The surface that the binder covers is a patch of helices and loops on an Asp23 family protein from Pseudonocardiales, annotated with a cell envelope-related function. Every structure and binding effect here is a computed prediction, and none is an experimental result.

Target sequence: MGAADRDPADGADPTEFAEVVARAVTEHPAVARLDGGPHGVIATHLPGRRVVGVRALERGEPVEVGVVLRWGHSLPRVADELRERVRAVAGHVPVDVTITGVTAPTEETDGSGHPS

Starting antibody Fv: VH: DVQLQESGPSLVKPSQTLSLTCSVTGDSITSDYWSWIRKFPGNRLEYMGYVDYSGSADYNPSLKSRISITRDTSKNQYYLDLNSVTTEDTATYYCANKSLRYWGQGTLVTVSA VL: DIVLTQSPATLSVTPGNSVSLSCRASQSVRFFLHWYQQKSHESPRLLIKYARYRVSGIPSRFSGSGSGTDFTLSINSVETEDFGMYFCQQDNDSPLTFGGGTKLEIK

Predicted complex (target, then binder):
């Protein structure tokens, strides 16, 4: 098997691929965190660790992401934006976005942040 | 279609506070994290820090004692304050979103007596 | 801080020729290395994310490669519009850092 030997850009280490997908998802400002979804099944299992909230085994295959979003965003719009971000690194593949929750409203501050 | 525009003085005296405003249009400032970057003479770029969706800031440790990044969601603006400037703070200052995808035009600030 | 060392500092090229620009990190940044172009009197323009993923709208003559500590931006058949400064940037570790830049100029 020589996929990794043929093209370094296409043969990215599977462990790094899932992490790149995770970064692309968490870079979206509406994403509060990754989440494994119901039963914790949205994950990539790697030697010695898990990437929770991203199931991304290899480029060219379907990708699943689970996220908790921050309040105040259009859920359909964010889901579409997340699919676009994931496809930028994964290629033209089906991308399933599961929104498992929305955070409590972030206190909108005048720049001071005074919770009481 | 996000657009960013820096504004503020082009000349600041040593020991004063450099204060800049970034005006954001095309999206709500609460929809992203917002950064300041500066480019020194000689083309060296320095990431200064950002303010997040909640109004909390994170700063480059090299500037931590002198820098403040804040925002005003009602004006859709965020701000840089850099205290106790010296001539070494002369640079072009940019505002940008956190992923550095969208940048302002930049504004040259000269620190001179 | 992670130091990004770009070489060469200046690269003179005749349009139509191909070039490669180097960025070396002082420690591994995995794939979290990004490339920007800055032309005179313009703000930086993102070209490549995650070492090798070209941003939408960037011409296919730009490509990136590498991982860990050694990264390359390649420009196949340089066009006159490509002259300017090129910077690498990492966001694997805080604070985010930039390389010192490579100036691509007409020979």
């Amino acid at each position: 098997m020589g996929a990794a030997d043929r093209d370094p850009a296409d043969g990215a280490d599977p462990t790094e691929f899932a992490e790149v997908v995770a970064r692309a998802v968490t870079e979206h400002p509406a994403v509060a965190r990754l989440d494994g979804g119901p039963h914790g099944v949205i994950a990539t299992h790697l030697p010695g660790r898990r990437v929770v909230g991203v199931r991304a085994l290899e480029r060219g295959e379907p990708v699943e992401v689970g996220v908790v979003l921050r309040w105040g965003h259009s859920l359909p719009r964010v889901a579409d934006e997340l699919r676009e971000r994931v496809r930028a690194v994964a290629g033209h593949v089906p991308v399933d976005v599961t929104i498992t929750g929305v955070t409590a409203p972030t206190e909108e501050t005048d720049g001071s942040g005074h919770p009481s | 279609d996000v657009q960013l525009q820096e504004s503020g003085p082009s000349l600041v005296k040593p020991s004063q506070t450099l204060s800049l405003t970034c005006s954001v249009t095309g999206d709500s400032i609460t929809s992203d994290y917002w950064s300041w970057i500066r480019k020194f003479p000689g083309n060296r770029l320095e990431y200064m820090g950002y303010v997040d969706y909640s109004g909390s800031a994170d700063y480059n440790p090299s500037l931590k004692s002198r820098i403040s990044i804040t925002r005003d969601t009602s004006k859709n603006q965020y701000y840089l304050d850099l205290n106790s400037v010296t001539t070494e703070d002369t640079a072009t200052y940019y505002c940008a979103n956190k992923s550095l995808r969208y940048w302002g035009q930049g504004t040259l600030v000269t620190v001179s007596a | 801080d992670i130091v990004l060392t770009q070489s060469p500092a200046t690269l003179s090229v005749t349009p139509g020729n191909s070039v490669s620009l180097s960025c070396r990190a002082s420690q591994s940044v995995r794939f979290f290395l990004h490339w920007y172009q800055q032309k005179s009197h313009e703000s930086p323009r993102l070209l490549i994310k995650y070492a090798r993923y070209r941003v939408s709208g960037i011409p296919s003559r730009f490509s990136g490669s590498g991982s860990g500590t050694d990264f390359t931006l390649s420009i196949n058949s340089v066009e006159t519009e490509d002259f300017g400064m090129y910077f690498c940037q990492q966001d694997n570790d805080s604070p985010l850092t930039f390389g010192g830049g490579t100036k691509l100029e007409i020979k």

Binder residues carry a VH or VL label, and unlabelled residues belong to the target. Numbering runs sequentially along each chain rather than by an antibody scheme. Each design is made from, and compared with, the best design so far.

Q: What does VL Arg52Asp, in CDR-L2, do to the starting design?

A: Predicted affinity falls. The replacement reverses a positive charge, but neither design settles reliably on the target, so no contact explains the loss.

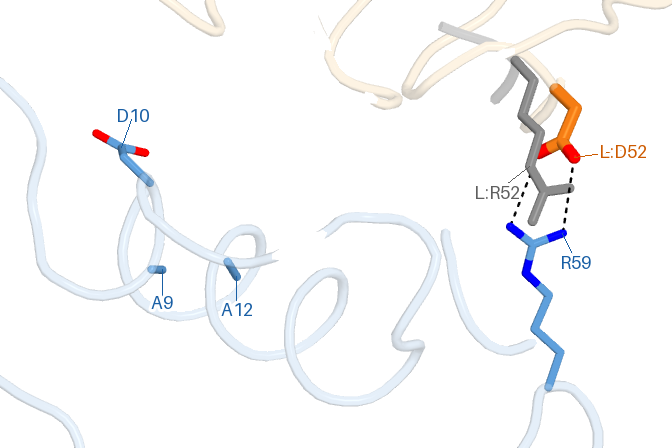
VL Arg52Asp is shown with the old side chain in gray, the new one in orange, and target Ala9, Asp10, Ala12 and Arg59 in blue. In every panel, a dashed line is a polar contact in that particular model; only those that persist from model to model count as bonds in the text.

Q: How does VH Ser31Arg + VH Ser54Phe fare?

A: It is inferior by the score. Small polar residues in CDR-H1 and CDR-H2 give way to a long cation and an aromatic ring, and the binder's placement remains uncertain.

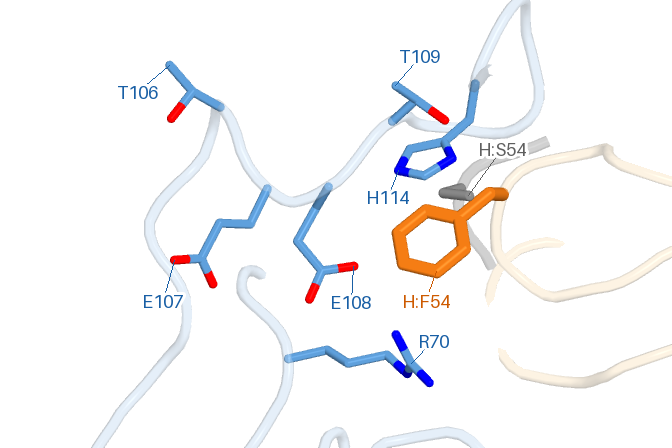
VH Ser54Phe is shown with target Arg70, Glu107, Glu108 and His114.

Q: What follows from VH Tyr53Pro + VL Phe32Asp?

A: A predicted loss follows. CDR-H2 and CDR-L1 each give up a ring, one for a backbone constraint and the other for an acid. There is no dependable structure to show which matters.

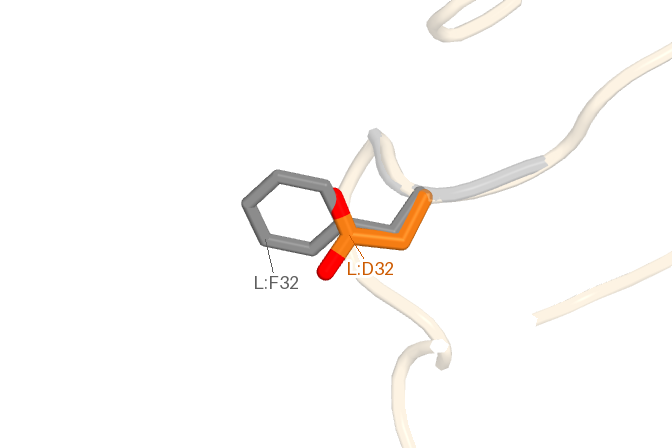
VL Phe32Asp is shown with the old binder laid onto the new pose and no target residue near enough to draw.

Q: What is the effect of VL Tyr50Leu?

A: The design is predicted to bind more weakly. Leucine keeps this CDR-L2 position hydrophobic but lacks the ring and hydroxyl. Its contacts cannot be assigned.

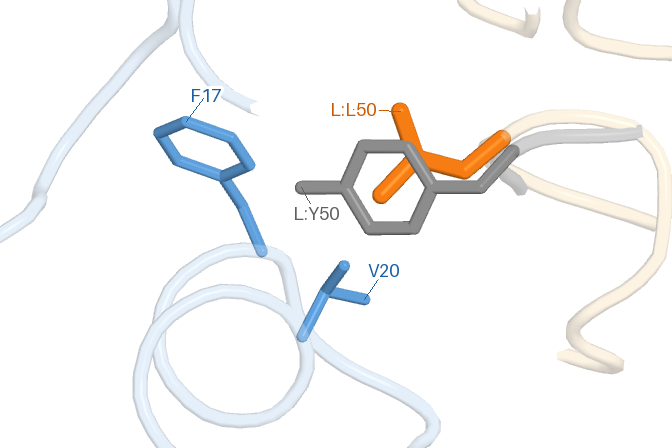
VL Tyr50Leu is shown with target Phe17 and Val20, the old binder laid onto the new pose.

Q: How does VL Phe31Arg compare?

A: Predicted affinity is about unchanged, and the starting design stays. One large CDR-L1 side chain replaces another, adding a charge without establishing a clear binding mode.

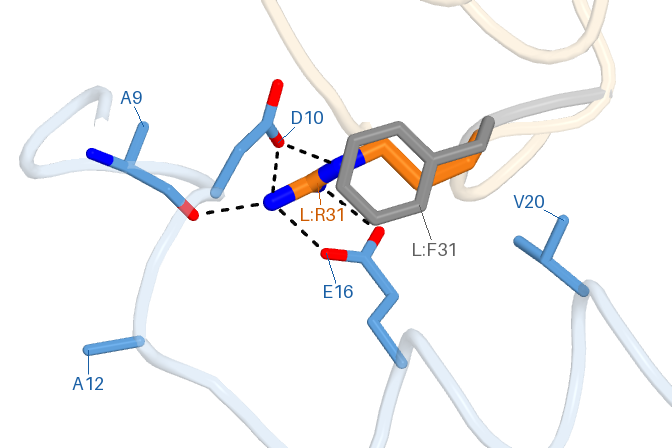
VL Phe31Arg is shown with target Ala9, Asp10, Ala12, Glu16 and Val20.

Q: What happens with VL Arg30Lys + VL Asn92Ala?

A: Predicted affinity falls. CDR-L1 keeps its charge but loses a guanidinium group, and CDR-L3 loses an amide. Both offer fewer hydrogen bonds, though the model is too uncertain to identify partners.

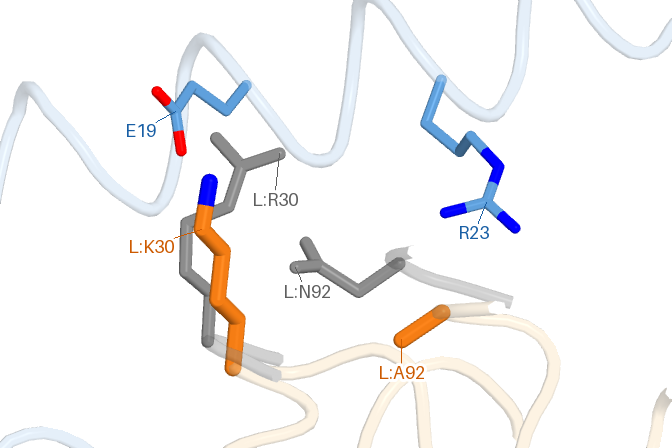
VL Arg30Lys + VL Asn92Ala is shown with target Glu19 and Arg23.

Q: What about VL Phe32Thr + VL Lys49Asn + VL Tyr53Leu?

A: This is a predicted loss. Rings disappear from CDR-L1 and CDR-L2, along with a framework charge. The complex is unresolved, so the cause stays open.

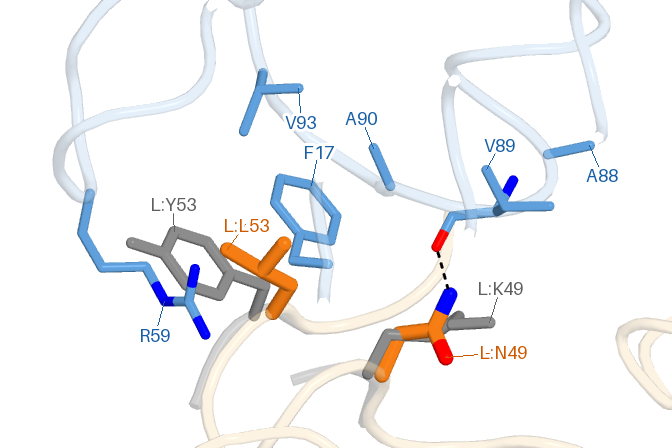
VL Lys49Asn + VL Tyr53Leu is shown with target Phe17, Arg59, Ala88 and Val89, the old binder laid onto the new pose.

Q: How does VL Phe32Lys fare?

A: It is inferior by the score, again without a trustworthy placement. Aspartate, threonine and lysine here all appear in predicted losses, suggesting that the ring is useful, although only lysine is tested alone.

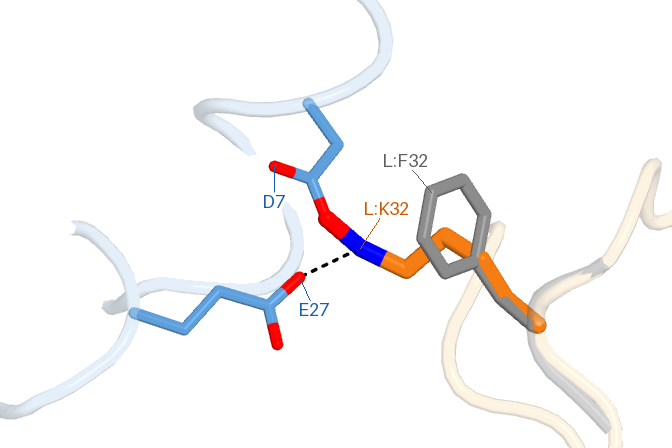
VL Phe32Lys is shown with target Asp7 and Glu27, the old binder laid onto the new pose.

Q: What does VL Phe31Val do?

A: Predicted affinity rises sharply, making this the best design so far. The binder now takes a defined position, with VL Val31 resting against Glu16 on a target helix. Since phenylalanine and arginine perform alike, size is a plausible explanation: compact valine may let CDR-L1 approach where the larger side chains cannot.

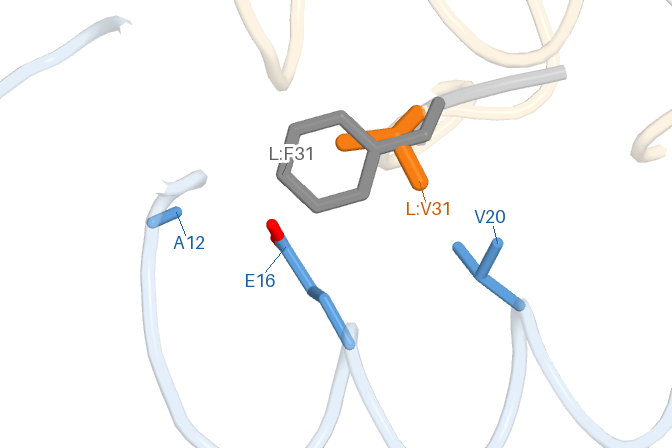
VL Phe31Val is shown with target Ala12, Glu16 and Val20.

Q: With VL Val31 retained, what comes of VH Tyr33Leu + VH Ser99Ile?

A: The modelled interface improves, and both replacements are kept. In CDR-H3, VH Ser99 has no lasting partner, whereas isoleucine lies against Glu27, presumably along the carbon portion of its side chain. In CDR-H1, VH position 33 trades a glancing contact with Arg70 for one with Pro29. The binder also shifts, so VL Arg52 gains a salt bridge to Glu16 while VL Phe32 leaves Val20. The added packing and charge pairing may explain the gain, but neither replacement can be credited alone.

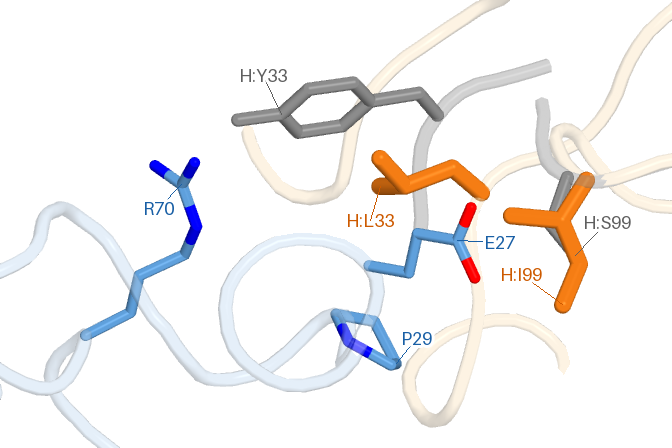
VH Tyr33Leu + VH Ser99Ile is shown with target Glu27, Pro29 and Arg70.

Q: What is the effect of VL Arg52Leu + VL Tyr53Glu?

A: The design is predicted to bind far more weakly, and its placement becomes unreliable. Leucine cannot reproduce the salt bridge from VL Arg52 to Glu16. Glutamate puts a charge where VL Tyr53 covers the nonpolar Val20 and Val89. Either mismatch could be responsible.

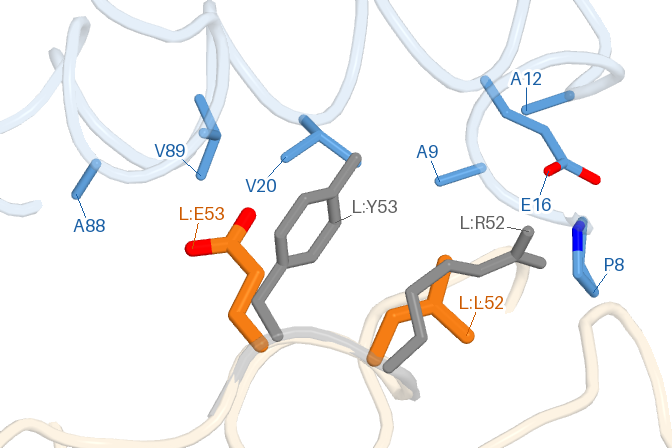
VL Arg52Leu + VL Tyr53Glu is laid onto the earlier design's pose, with target Pro8, Glu16, Val20 and Val89.

Q: How does VH Ser54Tyr + VH Ile99Phe compare?

A: The modelled interface deteriorates greatly. VH Ser54 only brushes Glu107, Thr109 and Asp110, whereas tyrosine packs against Glu107, and phenylalanine keeps isoleucine's contact with Glu27. But the binder moves: VL Phe32 regains Val20, while VH Tyr53 loses its hydrogen bond to Arg70 and VL Arg52 its salt bridge to Glu16. The larger rings may gain local packing at the expense of the overall fit.

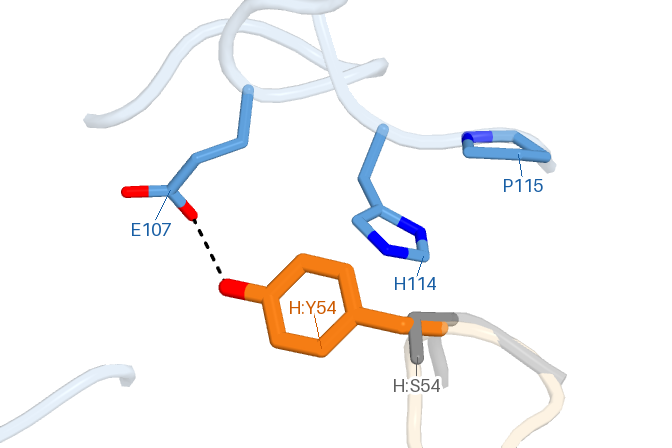
VH Ser54Tyr is shown with target Glu107, His114 and Pro115, the old binder laid onto the new pose.

Q: What follows from VH Tyr53Phe + VL Asp91Glu + VL Asn92Ser?

A: Predicted affinity falls steeply, and no clear binding mode survives. VH Tyr53 lies against Arg70 and Glu108 and hydrogen-bonds to Arg70, and phenylalanine lacks its hydroxyl. In CDR-L3, VL Asp91 forms a salt bridge with Arg23 while close to Glu27, so a longer acid might spoil the pairing or increase repulsion. VL Asn92 only grazes Arg23. The three effects cannot be separated.

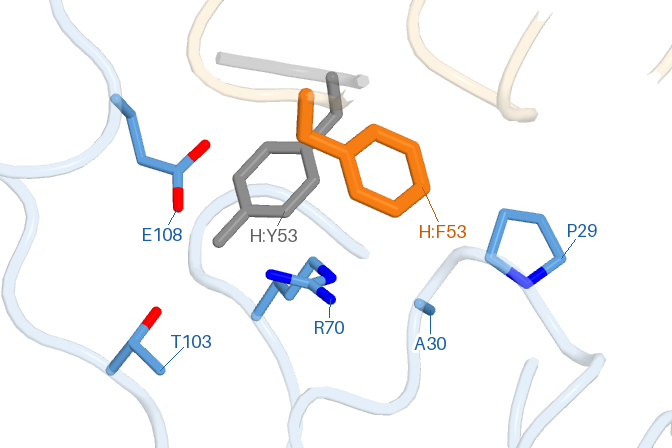
VH Tyr53Phe is laid onto the earlier design's pose, with target Pro29, Arg70, Thr103 and Glu108.

Q: What happens with VH Leu33Asp + VH Asp58Trp + VL Val55Glu?

A: The design is predicted to bind more tightly, and all three replacements are kept. VH Asp33 forms a salt bridge with Arg70 in place of leucine's faint contact with Pro29. In CDR-H2, VH Trp58 reaches Ser116, where aspartate has no stable partner. VL position 55, in CDR-L2, makes no persistent contact before or after. The binder shifts, losing the hydrogen bond from VH Tyr53 to Arg70 and the salt bridge from VL Lys49 to Glu27. The new charge pair and broad ring plausibly outweigh these losses, though neither is tested alone.

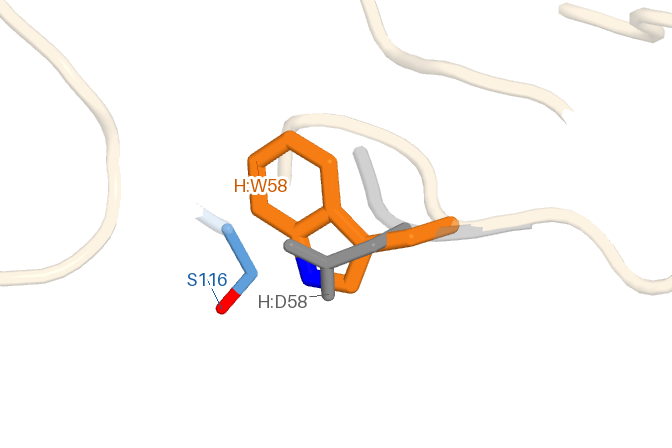
VH Asp58Trp is shown with target Ser116.

Q: How does VL Arg52Val + VL Tyr53Ile + VL Ser94Asn fare?

A: It brings a large predicted loss, and the binder can no longer be placed with confidence. Beforehand, VL Arg52 touches Pro8 and pairs with Glu16, VL Tyr53 covers Ala9, Val20 and Val89, and VL Ser94 in CDR-L3 meets Ser116. The shorter, branched side chains probably lack the charge and reach that CDR-L2 needs, although the bulkier asparagine may contribute too.

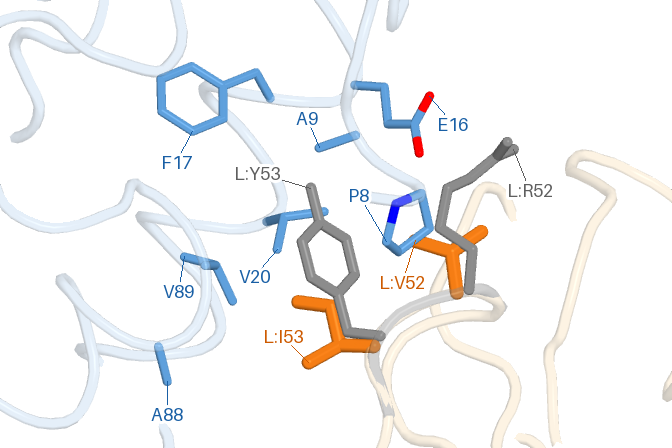
VL Arg52Val + VL Tyr53Ile is laid onto the earlier design's pose, with target Pro8, Ala9, Glu16, Val20 and Val89.

The best design overall is VH Tyr33Asp + VH Asp58Trp + VH Ser99Ile + VL Phe31Val + VL Val55Glu. It is predicted to bind far more tightly than the start, with moderate confidence in its interface.

Final sequence: VH: DVQLQESGPSLVKPSQTLSLTCSVTGDSITSDDWSWIRKFPGNRLEYMGYVDYSGSAWYNPSLKSRISITRDTSKNQYYLDLNSVTTEDTATYYCANKILRYWGQGTLVTVSA VL: DIVLTQSPATLSVTPGNSVSLSCRASQSVRVFLHWYQQKSHESPRLLIKYARYRESGIPSRFSGSGSGTDFTLSINSVETEDFGMYFCQQDNDSPLTFGGGTKLEIK

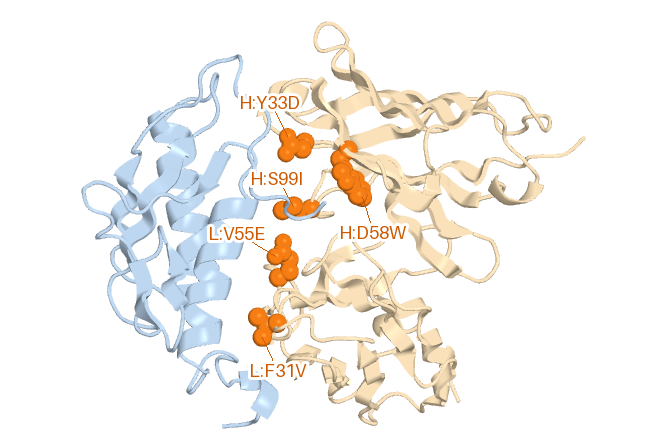
The final complex is shown with the target in pale blue, the binder in pale orange, and side chains that differ from the start as orange spheres.

Against this target, the predictions favor a compact side chain at VL position 31 beside Glu16, the only gain traced to a single replacement. They also favor keeping aromatic rings over the helices: VL Phe32 on Glu19 and Arg23, and VL Tyr50 and VL Tyr53 on Val20 and Val89. Around these, the best model pairs opposite charges. VL Arg52, VL Arg30 and VH Arg101 meet Glu16, Glu19 and Glu27 respectively, while VL Asp91, VH Asp33 and VH Asp27 meet Arg23, Arg70 and Arg77. Further packing comes from aliphatic VH Ile99 on Glu27, VH Trp58 on Ser116, and VH Tyr53 on Arg70 and Glu108, with a hydrogen bond to the latter.

The predictions disfavor bulk at VL position 31 and loss of the rings at VL positions 32 and 50. Judging from combined replacements, they also argue against removing the charge and ring at VL positions 52 and 53, adding rings at both VH positions 54 and 99, and assuming that conservative changes to VH Tyr53 and VL Asp91 are harmless.